Nanobody substitutions against a WYL domain protein

The target is a WYL domain-containing protein from Flavobacteriaceae.

Target sequence: MHRNLFIRSINEKLIIKLTFNSIEKGILTRNCIPFDFGPSRRFRDKSQRYHFLVLDGASGRHNLSILPIQIVKIELTEKHFSPSDFIKWKPNWFIKRNWGVYS

Starting nanobody, the first parent, numbered sequentially: EVQLLESGGGEVQPGGSLRLSCAASGFTFSSYFMSWYRQAPGKQREWVSTILSAGNTFYAESVKGRFTISRDNAKNTLYLQMSSLRAEDTAVYYCATPNYKSSDLVTGGKFYWGQGTLVTVKP

Predicted starting complex, target first:
């Protein structure tokens, strides 16, 4: 369910409203740029995680990597992002996308 | 070195207006999203508004319709036009930009922050 909306938001370059269960703070809603699904080097268990750039986080931390079970809801918005807003070099993505030079 | 310097704060009556500026240097200003945050005494810093490089804007619900974020890429300056000010808008206002010099391309560890400018809305 959430995976299809997530992949669509990446392909259409849409800002999303993400509601998720933060381990430290409970249920939160944030405006995010979705950018990948896969393991994170921050977690040794190699668990598959959704990766987001948070635009409106209070702490100034803007990278969010969460397990699928932590996602409560994904809502697509009509606002678009540009990959150039946060990507300086072409990464090795887990999810294929049509982001031009940033694919 | 990245530098962000806020200005334009001051005292204002309820219902009044102020325009905040953030002079930026040390990076390619036009390429990155910019944000405003604020912190009231005794409270956590809260997000106010973000403008993307493509010009898309986002606002906290508490400021929608009253605040307008904008940027002037020729002057490397971020703005916040504040109108219909209320007592709860009293805070130190900070501009911020992503730490684009991090080795983690897509990991948003930290923002660069300015030192802030104080806005006081008198009761």
């Amino acid at each position: 369910m959430h995976r299809n909306l997530f992949i669509r938001s990446i392909n259409e370059k849409l800002i999303i409203k993400l509601t998720f269960n933060s381990i430290e703070k409970g249920i939160l809603t944030r405006n995010c740029i979705p950018f990948d699904f896969g393991p994170s080097r921050r977690f040794r268990d190699k668990s598959q995680r959704y990766h987001f750039l948070v635009l409106d986080g209070a702490s100034g931390r803007h990278n969010l990597s969460i397990l699928p079970i932590q996602i409560v809801k994904i809502e697509l918005t009509e606002k678009h992002f540009s990959p150039s807003d946060f990507i300086k070099w072409k990464p090795n993505w887990f999810i294929k996308r049509n982001w031009g030079v940033y694919s | 070195e990245v530098q962000l310097l806020e200005s334009g704060g001051g005292e204002v009556q309820p219902g009044g207006s102020l325009r905040l500026s953030c002079a930026a240097s040390g990076f390619t200003f036009s390429s990155y999203f910019m944000s405003w945050y604020r912190q009231a005494p005794g409270k956590q810093r809260e997000w106010v508004s973000t403008i993307l490089s493509a010009g898309n804007t986002f606002y906290a619900e508490s400021v929608k319709g009253r605040f307008t974020i904008s940027r002037d890429n020729a002057k490397n300056t971020l703005y916040l036009q504040m109108s219909s000010l209320r007592a709860e808008d009293t805070a130190v206002y900070y501009c911020a930009t992503p730490n684009y010099k991090s080795s983690d391309l897509v990991t948003g560890g930290k923002f660069y922050w300015g030192q802030g400018t104080l806005v006081t809305v008198k009761p």

All structures and binding outcomes here are computed, and only experiments could confirm them.

Does combining N56D, F58H, L105V and T107S help or hurt? Prediction: it hurts badly. In the parent, Asn56 hydrogen-bonds to the backbone of target His80, Phe58 rests on target Ile15, Leu55 and Lys79, and Leu105 meets target Trp89 and Pro91. Smaller or more polar side chains may cover these patches poorly, but the variant cannot be placed reliably on the target.

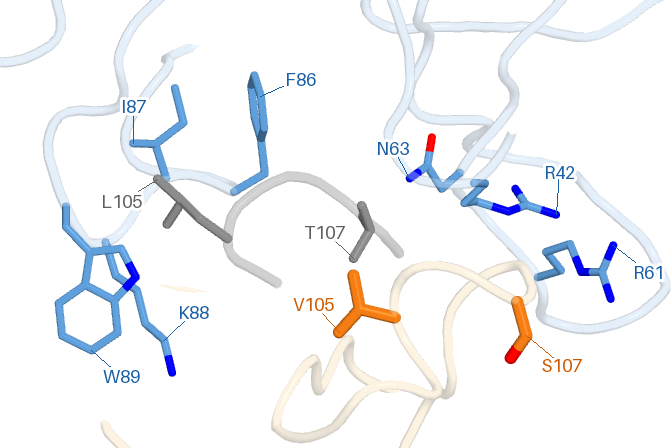
L105V and T107S overlaid on the parent's pose near target Asn63, Phe86 and Trp89, with old side chains gray, new ones orange and target residues blue. Only one of the repeated predictions is pictured each time, with dashes for its possible hydrogen bonds; some don't hold up in repeat predictions, and the text doesn't count them.

Does binding survive Y32E, L52K, S53K and F111Q intact? Prediction: no, it weakens sharply. The parent's Tyr32, Leu52 and Phe111 lie against target Lys88, Phe81 and His62, respectively, and its Ser53 hydrogen-bonds to target Asp85. The variant's geometry is uncertain, though turning three packing residues polar or charged is a plausible cost.

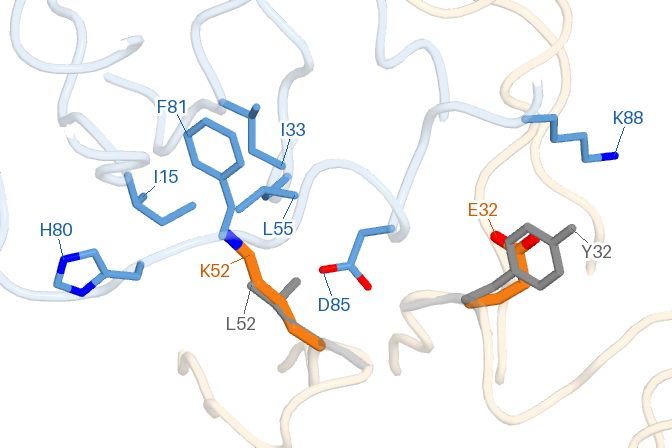
L52K and Y32E overlaid on the parent's pose near target Leu55, Phe81 and Lys88.

Can I order S53V with Y100F without worrying about losing binding? Prediction: no, binding likely drops. Ser53 in CDR2 bonds to target Asp85 through both backbone and hydroxyl, and valine lacks that hydroxyl. Binder Tyr100 bonds to target Lys88 through its backbone, which phenylalanine could also do. Without a dependable model of the variant, neither substitution can be singled out.

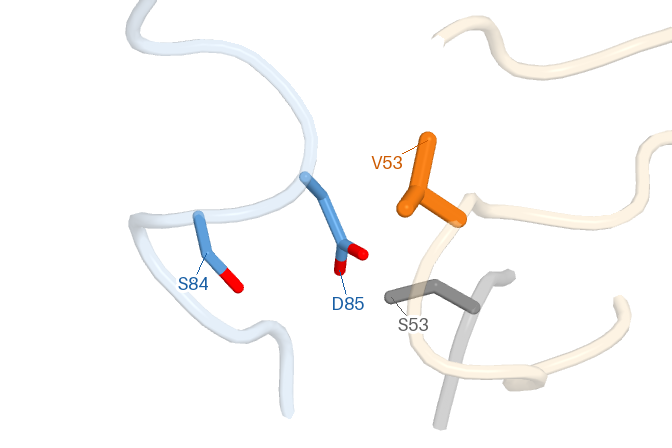
S53V beside target Ser84 and Asp85.

Is binding better after F33R and S53E, or not? Prediction: not better, and in fact much worse. Phe33 in CDR1 leans on target Leu53, a poor partner for arginine, while binder Glu53 would bring negative charge toward target Asp85. Both explanations are inferences, since no clear bound arrangement emerges.

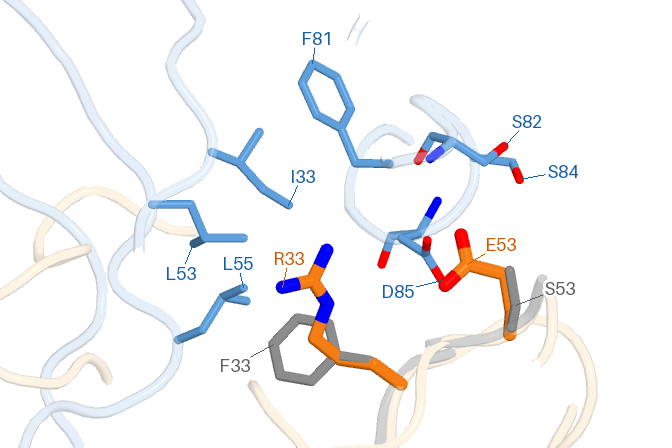
F33R and S53E overlaid on the parent's pose near target Leu53, Leu55 and Asp85.

Is the variant with F33N, Y100T, T107Q and F111T a poorer binder than the parent? Prediction: yes, far poorer. Three aromatic residues that meet target Leu53, Lys88 and His62 become small and polar. The loss of buried surface probably matters, although the new contacts cannot be established.

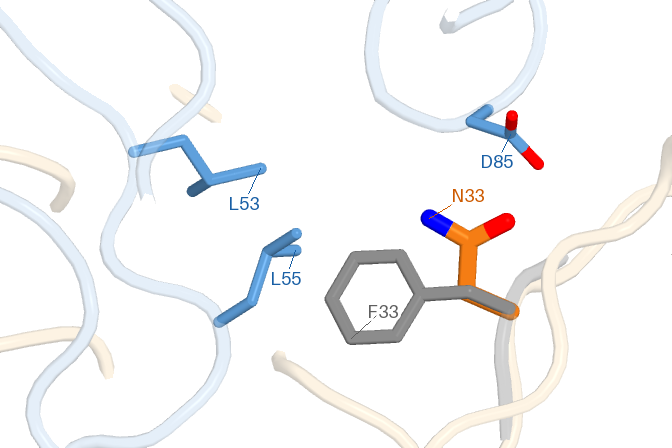
F33N overlaid on the parent's pose near target Leu53, Leu55 and Asp85.

Would I regret ordering T50V, S53H, G108L and G109L together? Prediction: not really; binding is about unchanged. Binder His53 keeps the backbone bond to target Asp85 and lies against that residue, perhaps offsetting the lost hydroxyl bond. The new valine and leucines make little or no contact with the target. The starting design remains the parent.

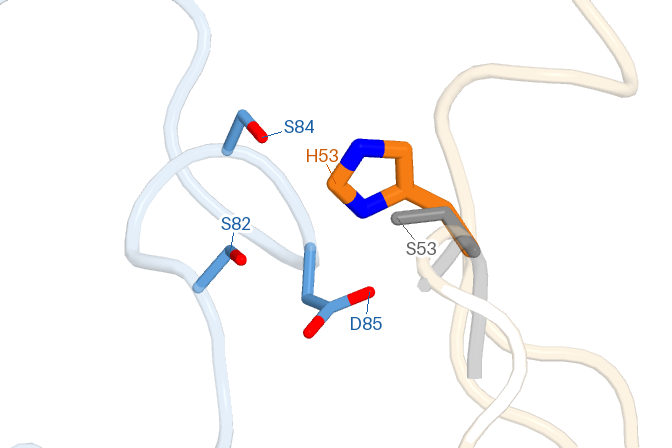
S53H beside target Ser82, Ser84 and Asp85.

Does the set S31V, F33I, S53F and T57S help or hurt? Prediction: it hurts considerably. The binder gives up the ring that meets target Leu53 and the hydroxyl that bonds to target Asp85. Either loss could contribute, but the variant's placement is too uncertain to tell.

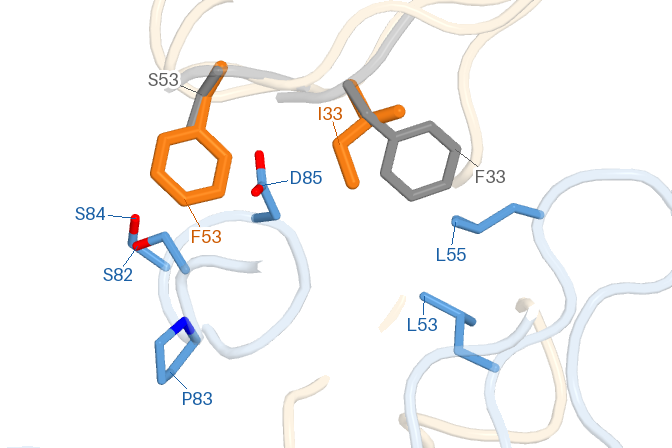
S53F and F33I overlaid on the parent's pose near target Leu53, Leu55 and Asp85.

Does binding survive S31T and G109D intact? Prediction: yes, and it improves. Ser31 in CDR1 only grazes target Ser84 and Asp85, whereas Thr31 hydrogen-bonds to target Lys88 through backbone and side chain. In CDR3, Asp109 replaces a scarcely engaged glycine and forms a salt bridge with target Arg61. Both offer oxygen atoms to basic side chains, so either may explain the gain. This variant becomes the parent.

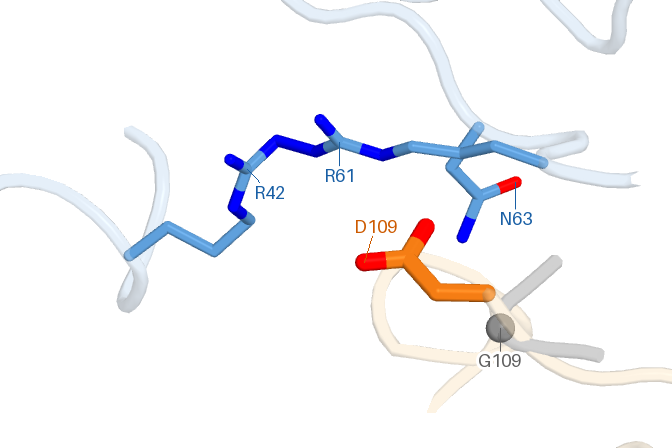
G109D beside target Arg42, Arg61 and Asn63.

Can I order Y32D, F58L, S103G and F111I without risking binding? Prediction: no, binding likely falls. Binder Asp32 gains a salt bridge to target Lys88. However, binder Leu58 reaches only target Leu55, where phenylalanine also spans Ile15, Asn31 and Lys79, and binder Ile111 loses touch with target His62. The new charge pair apparently cannot repay the lost aromatic packing.

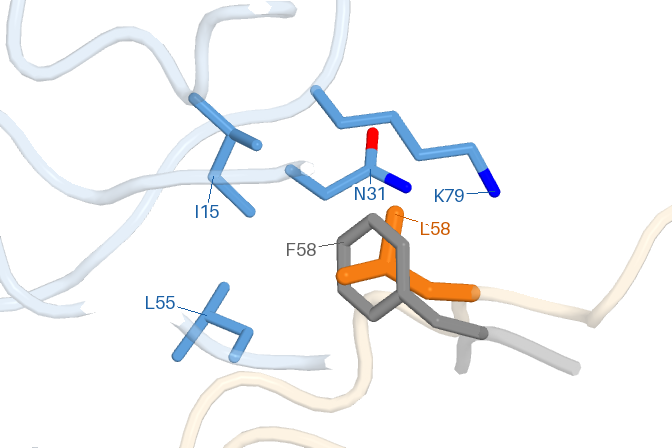
F58L beside target Ile15, Asn31, Leu55 and Lys79.

Is binding better after T31S, Y100F, S102G and L105E, or not? Prediction: no, it is worse. Binder positions 31 and 100 both let go of target Lys88. This parent's Leu105 nestles among target Phe35, Phe86, Pro91 and Trp93, while Glu105 lies against target Arg41 instead, probably because a carboxylate suits that nonpolar patch poorly.

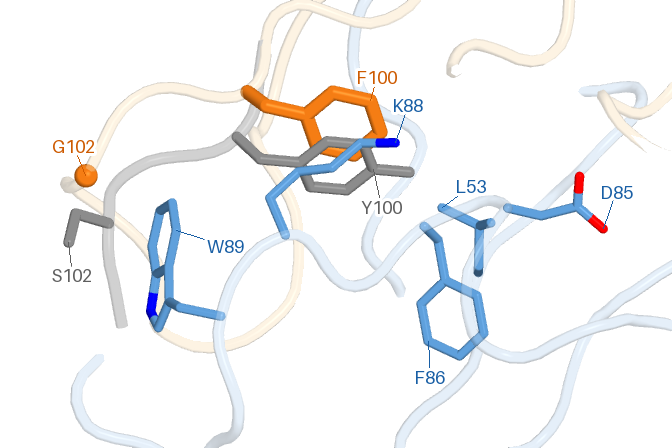
Y100F and S102G near target Phe86, Lys88 and Trp89.

Is the variant with F33V and S53G a poorer binder than the parent? Prediction: yes, much poorer. Binder Val33 still touches target Asp85 but falls short of target Leu55, and binder Gly53 retains only its backbone bond to Asp85. Binder Ala54 adds a backbone bond to the same aspartate, while binder Asp109 loses its packing against target Arg61. Backbone bonding alone seems unable to replace the side chains removed.

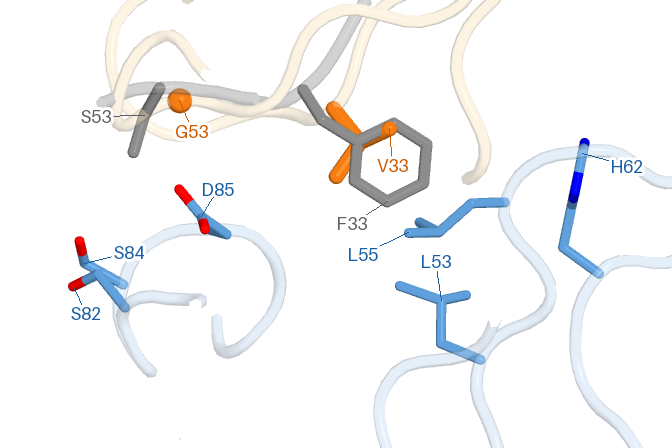
F33V and S53G near target Leu53, Leu55 and Asp85.

Would I regret ordering F58A, P98N, Y100Q and V106T? Prediction: probably; binding gets far worse. Alanine removes the broad contact made by binder Phe58. In CDR3, Pro98 meets target His62, Tyr100 meets target Phe86 and Lys88, and Val106 meets target Phe35. More polar replacements may suit these ring-rich surfaces poorly, though no trustworthy complex is available to check.

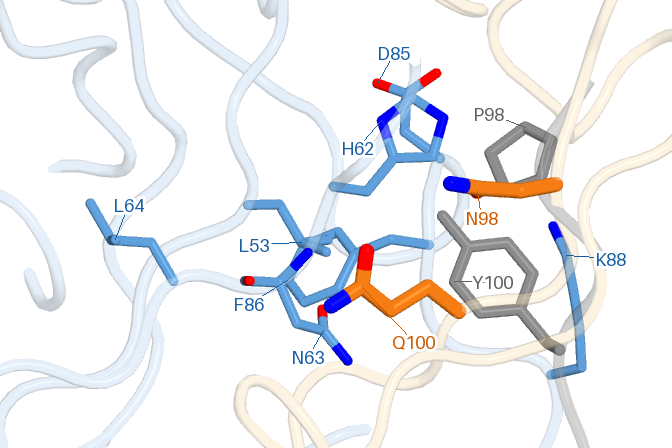
Y100Q and P98N overlaid on the parent's pose near target His62, Phe86 and Lys88.

Does combining L52W, A54N, S102F and D109Y help or hurt? Prediction: it hurts. Binder Trp52 gains target Ile15, Ile33 and Asp85 but leaves Phe81. Binder Tyr109 trades the salt bridge with target Arg61 for contacts with target Leu53 and Phe86, and binder Lys110 now sits near that like-charged arginine. Binder Tyr37 and Thr50 also lose bonds to the target backbone, suggesting that the added bulk shifts the fit.

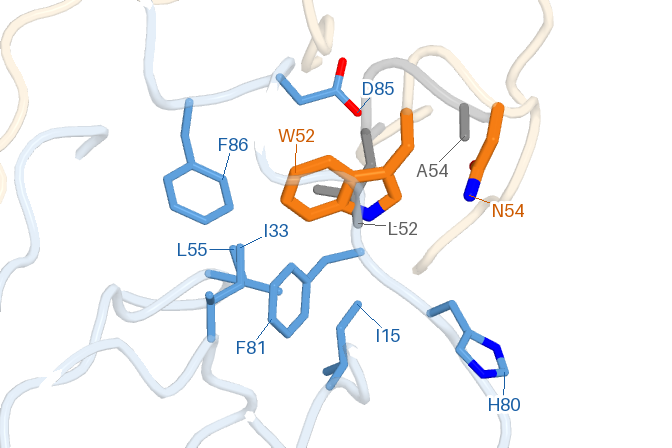
L52W and A54N near target Ile15, Leu55, His80 and Phe81.

Does binding survive F58Y, Y100F, K101W and G108Q intact? Prediction: no, it weakens. Binder Trp101 reaches target Trp93, and the backbone of binder Gln108 bonds to target Asn63. Against that, binder Tyr58 loses target Ile15 and Lys79, binder Phe100 loses target Lys88, and binder Trp47 and Thr57 lose hydrogen bonds. The extra hydroxyl at position 58 may disturb a snug site, but its effect is not isolated.

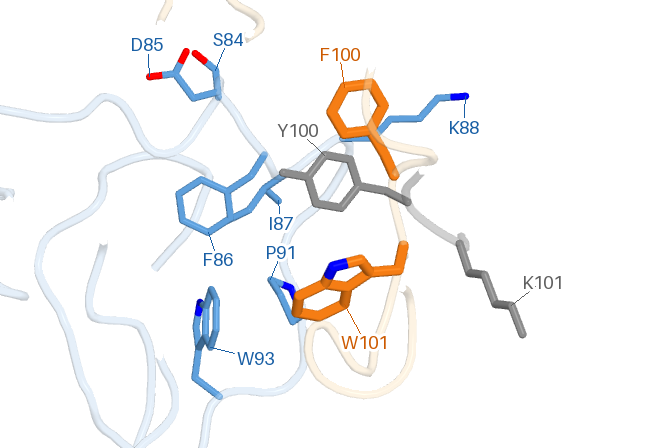
Y100F and K101W near target Phe86, Lys88 and Trp93.

Can I order S53Y, S103V, L105I and G108Y without worrying about losing binding? Prediction: no, binding likely drops steeply. The substitutions replace the serine bonded to target Asp85, reshape the leucine against target Phe35 and Phe86, and add a ring near target His62. Crowding is possible, but how this variant would sit is unresolved.

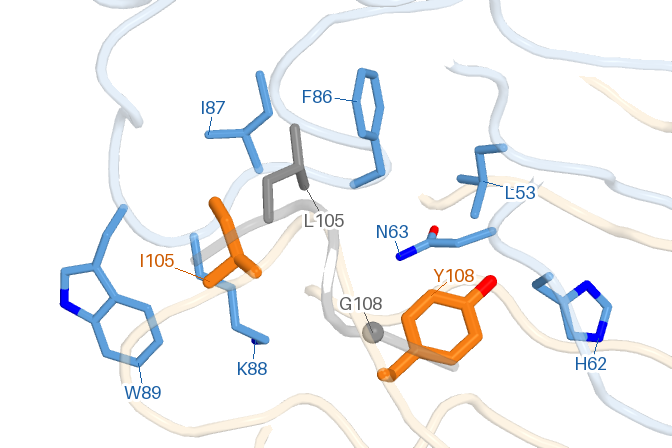
L105I and G108Y near target His62, Asn63, Phe86 and Trp89.

Is binding better after Y32I, A54N, Y100L and S102G, or not? Prediction: better, yes, by a wide margin. Binder Asn54 bonds to the backbone of target His80, where alanine has no lasting contact. Binder Leu100 keeps the packing on target Phe86 and Lys88, while binder Ile32 leaves that lysine and Gly102 makes no steady contact.

Nearby, the backbone of binder Thr31 switches from target Lys88 to Ser84 and Asp85, and the backbone of binder Phe33 also bonds to Asp85. Removing two bulky tyrosines may let CDR1 settle against this short target helix. All four substitutions pass into the new parent.

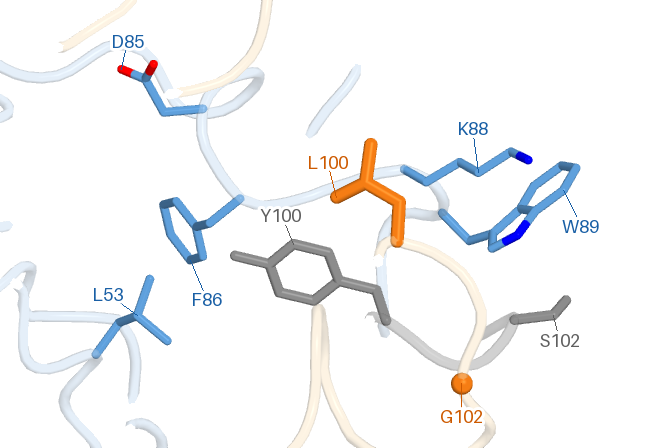
Y100L and S102G near target Asp85, Phe86, Lys88 and Trp89.

Is the variant with T31N, I32Y, L100Y and S103T a poorer binder than the parent? Prediction: yes, markedly poorer. Both restored tyrosines touch target Lys88 and each makes a hydrogen bond, yet binder Asn31 lacks threonine's backbone bonds to target Ser84 and Asp85. Close seating of CDR1 may therefore matter more than extra side-chain contacts.

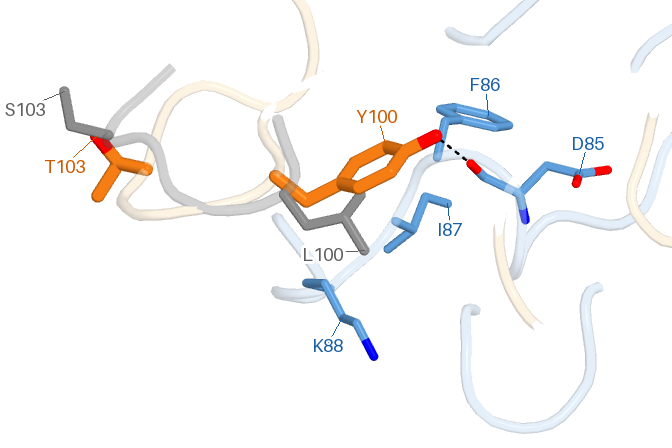
L100Y and S103T near target Asp85, Phe86 and Lys88.

Would I regret ordering L52N, N56Y, D104Y and T107F? Prediction: probably; binding gets much worse. The parent's Leu52 fits against target Ile15, Leu55 and Phe81, and its Asn56 bonds to the backbone of target His80, while positions 104 and 107 contribute little contact. Disrupting CDR2 is a reasonable explanation, though the variant yields no convincing bound structure.

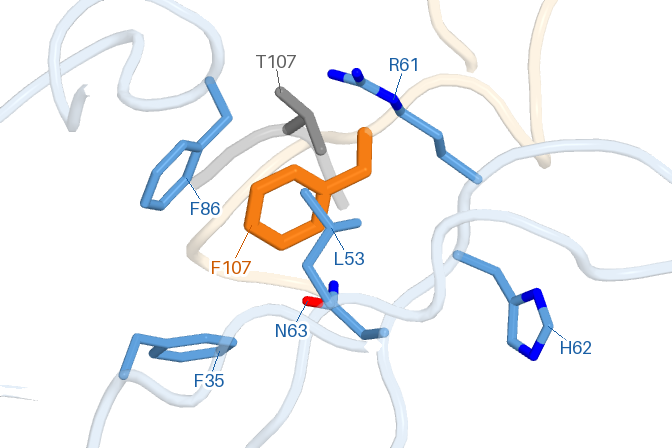
T107F near target Phe35, Arg61, His62 and Asn63.

The best design overall carries S31T, Y32I, A54N, Y100L, S102G and G109D, and is predicted to bind far better than the start, with a confidently modelled interface.

Final sequence: EVQLLESGGGEVQPGGSLRLSCAASGFTFSTIFMSWYRQAPGKQREWVSTILSNGNTFYAESVKGRFTISRDNAKNTLYLQMSSLRAEDTAVYYCATPNLKGSDLVTGDKFYWGQGTLVTVKP

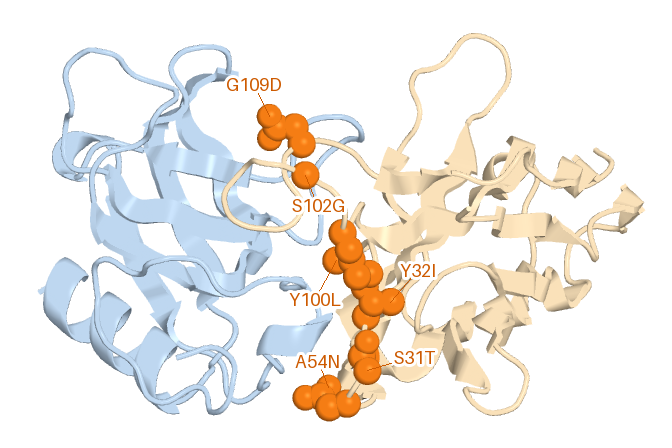
The whole final complex, with the target pale blue, the binder pale orange and side chains that differ from the start as orange spheres.

The predictions favor a binder with well-fitted nonpolar side chains: Phe33 on target Leu53 and Leu55, Leu52 and Phe58 around target Ile15 and Leu55, Leu100 on target Phe86 and Lys88, Leu105 on target Phe35, and Phe111 on target His62. Framework residues Tyr37, Arg45, Trp47 and Trp113 hold the target loop from Asp56 to Ser59, though no variant tests them.

They also favor compact polar residues: binder Thr31 and Ser53 at target Asp85, and binder Asn54 and Asn56 at the backbone of target His80. Ile32 and Leu100 are preferred to tyrosines as part of a combined change. Asp109 arrives with a predicted gain, but its salt bridge to target Arg61 is not among the final model's main contacts.

The changes to avoid, judging from substitutions made in groups, are shrinking the binder's Phe33, Phe58 or Phe111, putting polar or charged residues at its packing positions, and adding bulk that displaces backbone hydrogen bonds. At binder position 53, serine is the safest choice, and histidine is the only replacement tried whose variant is predicted to hold its binding.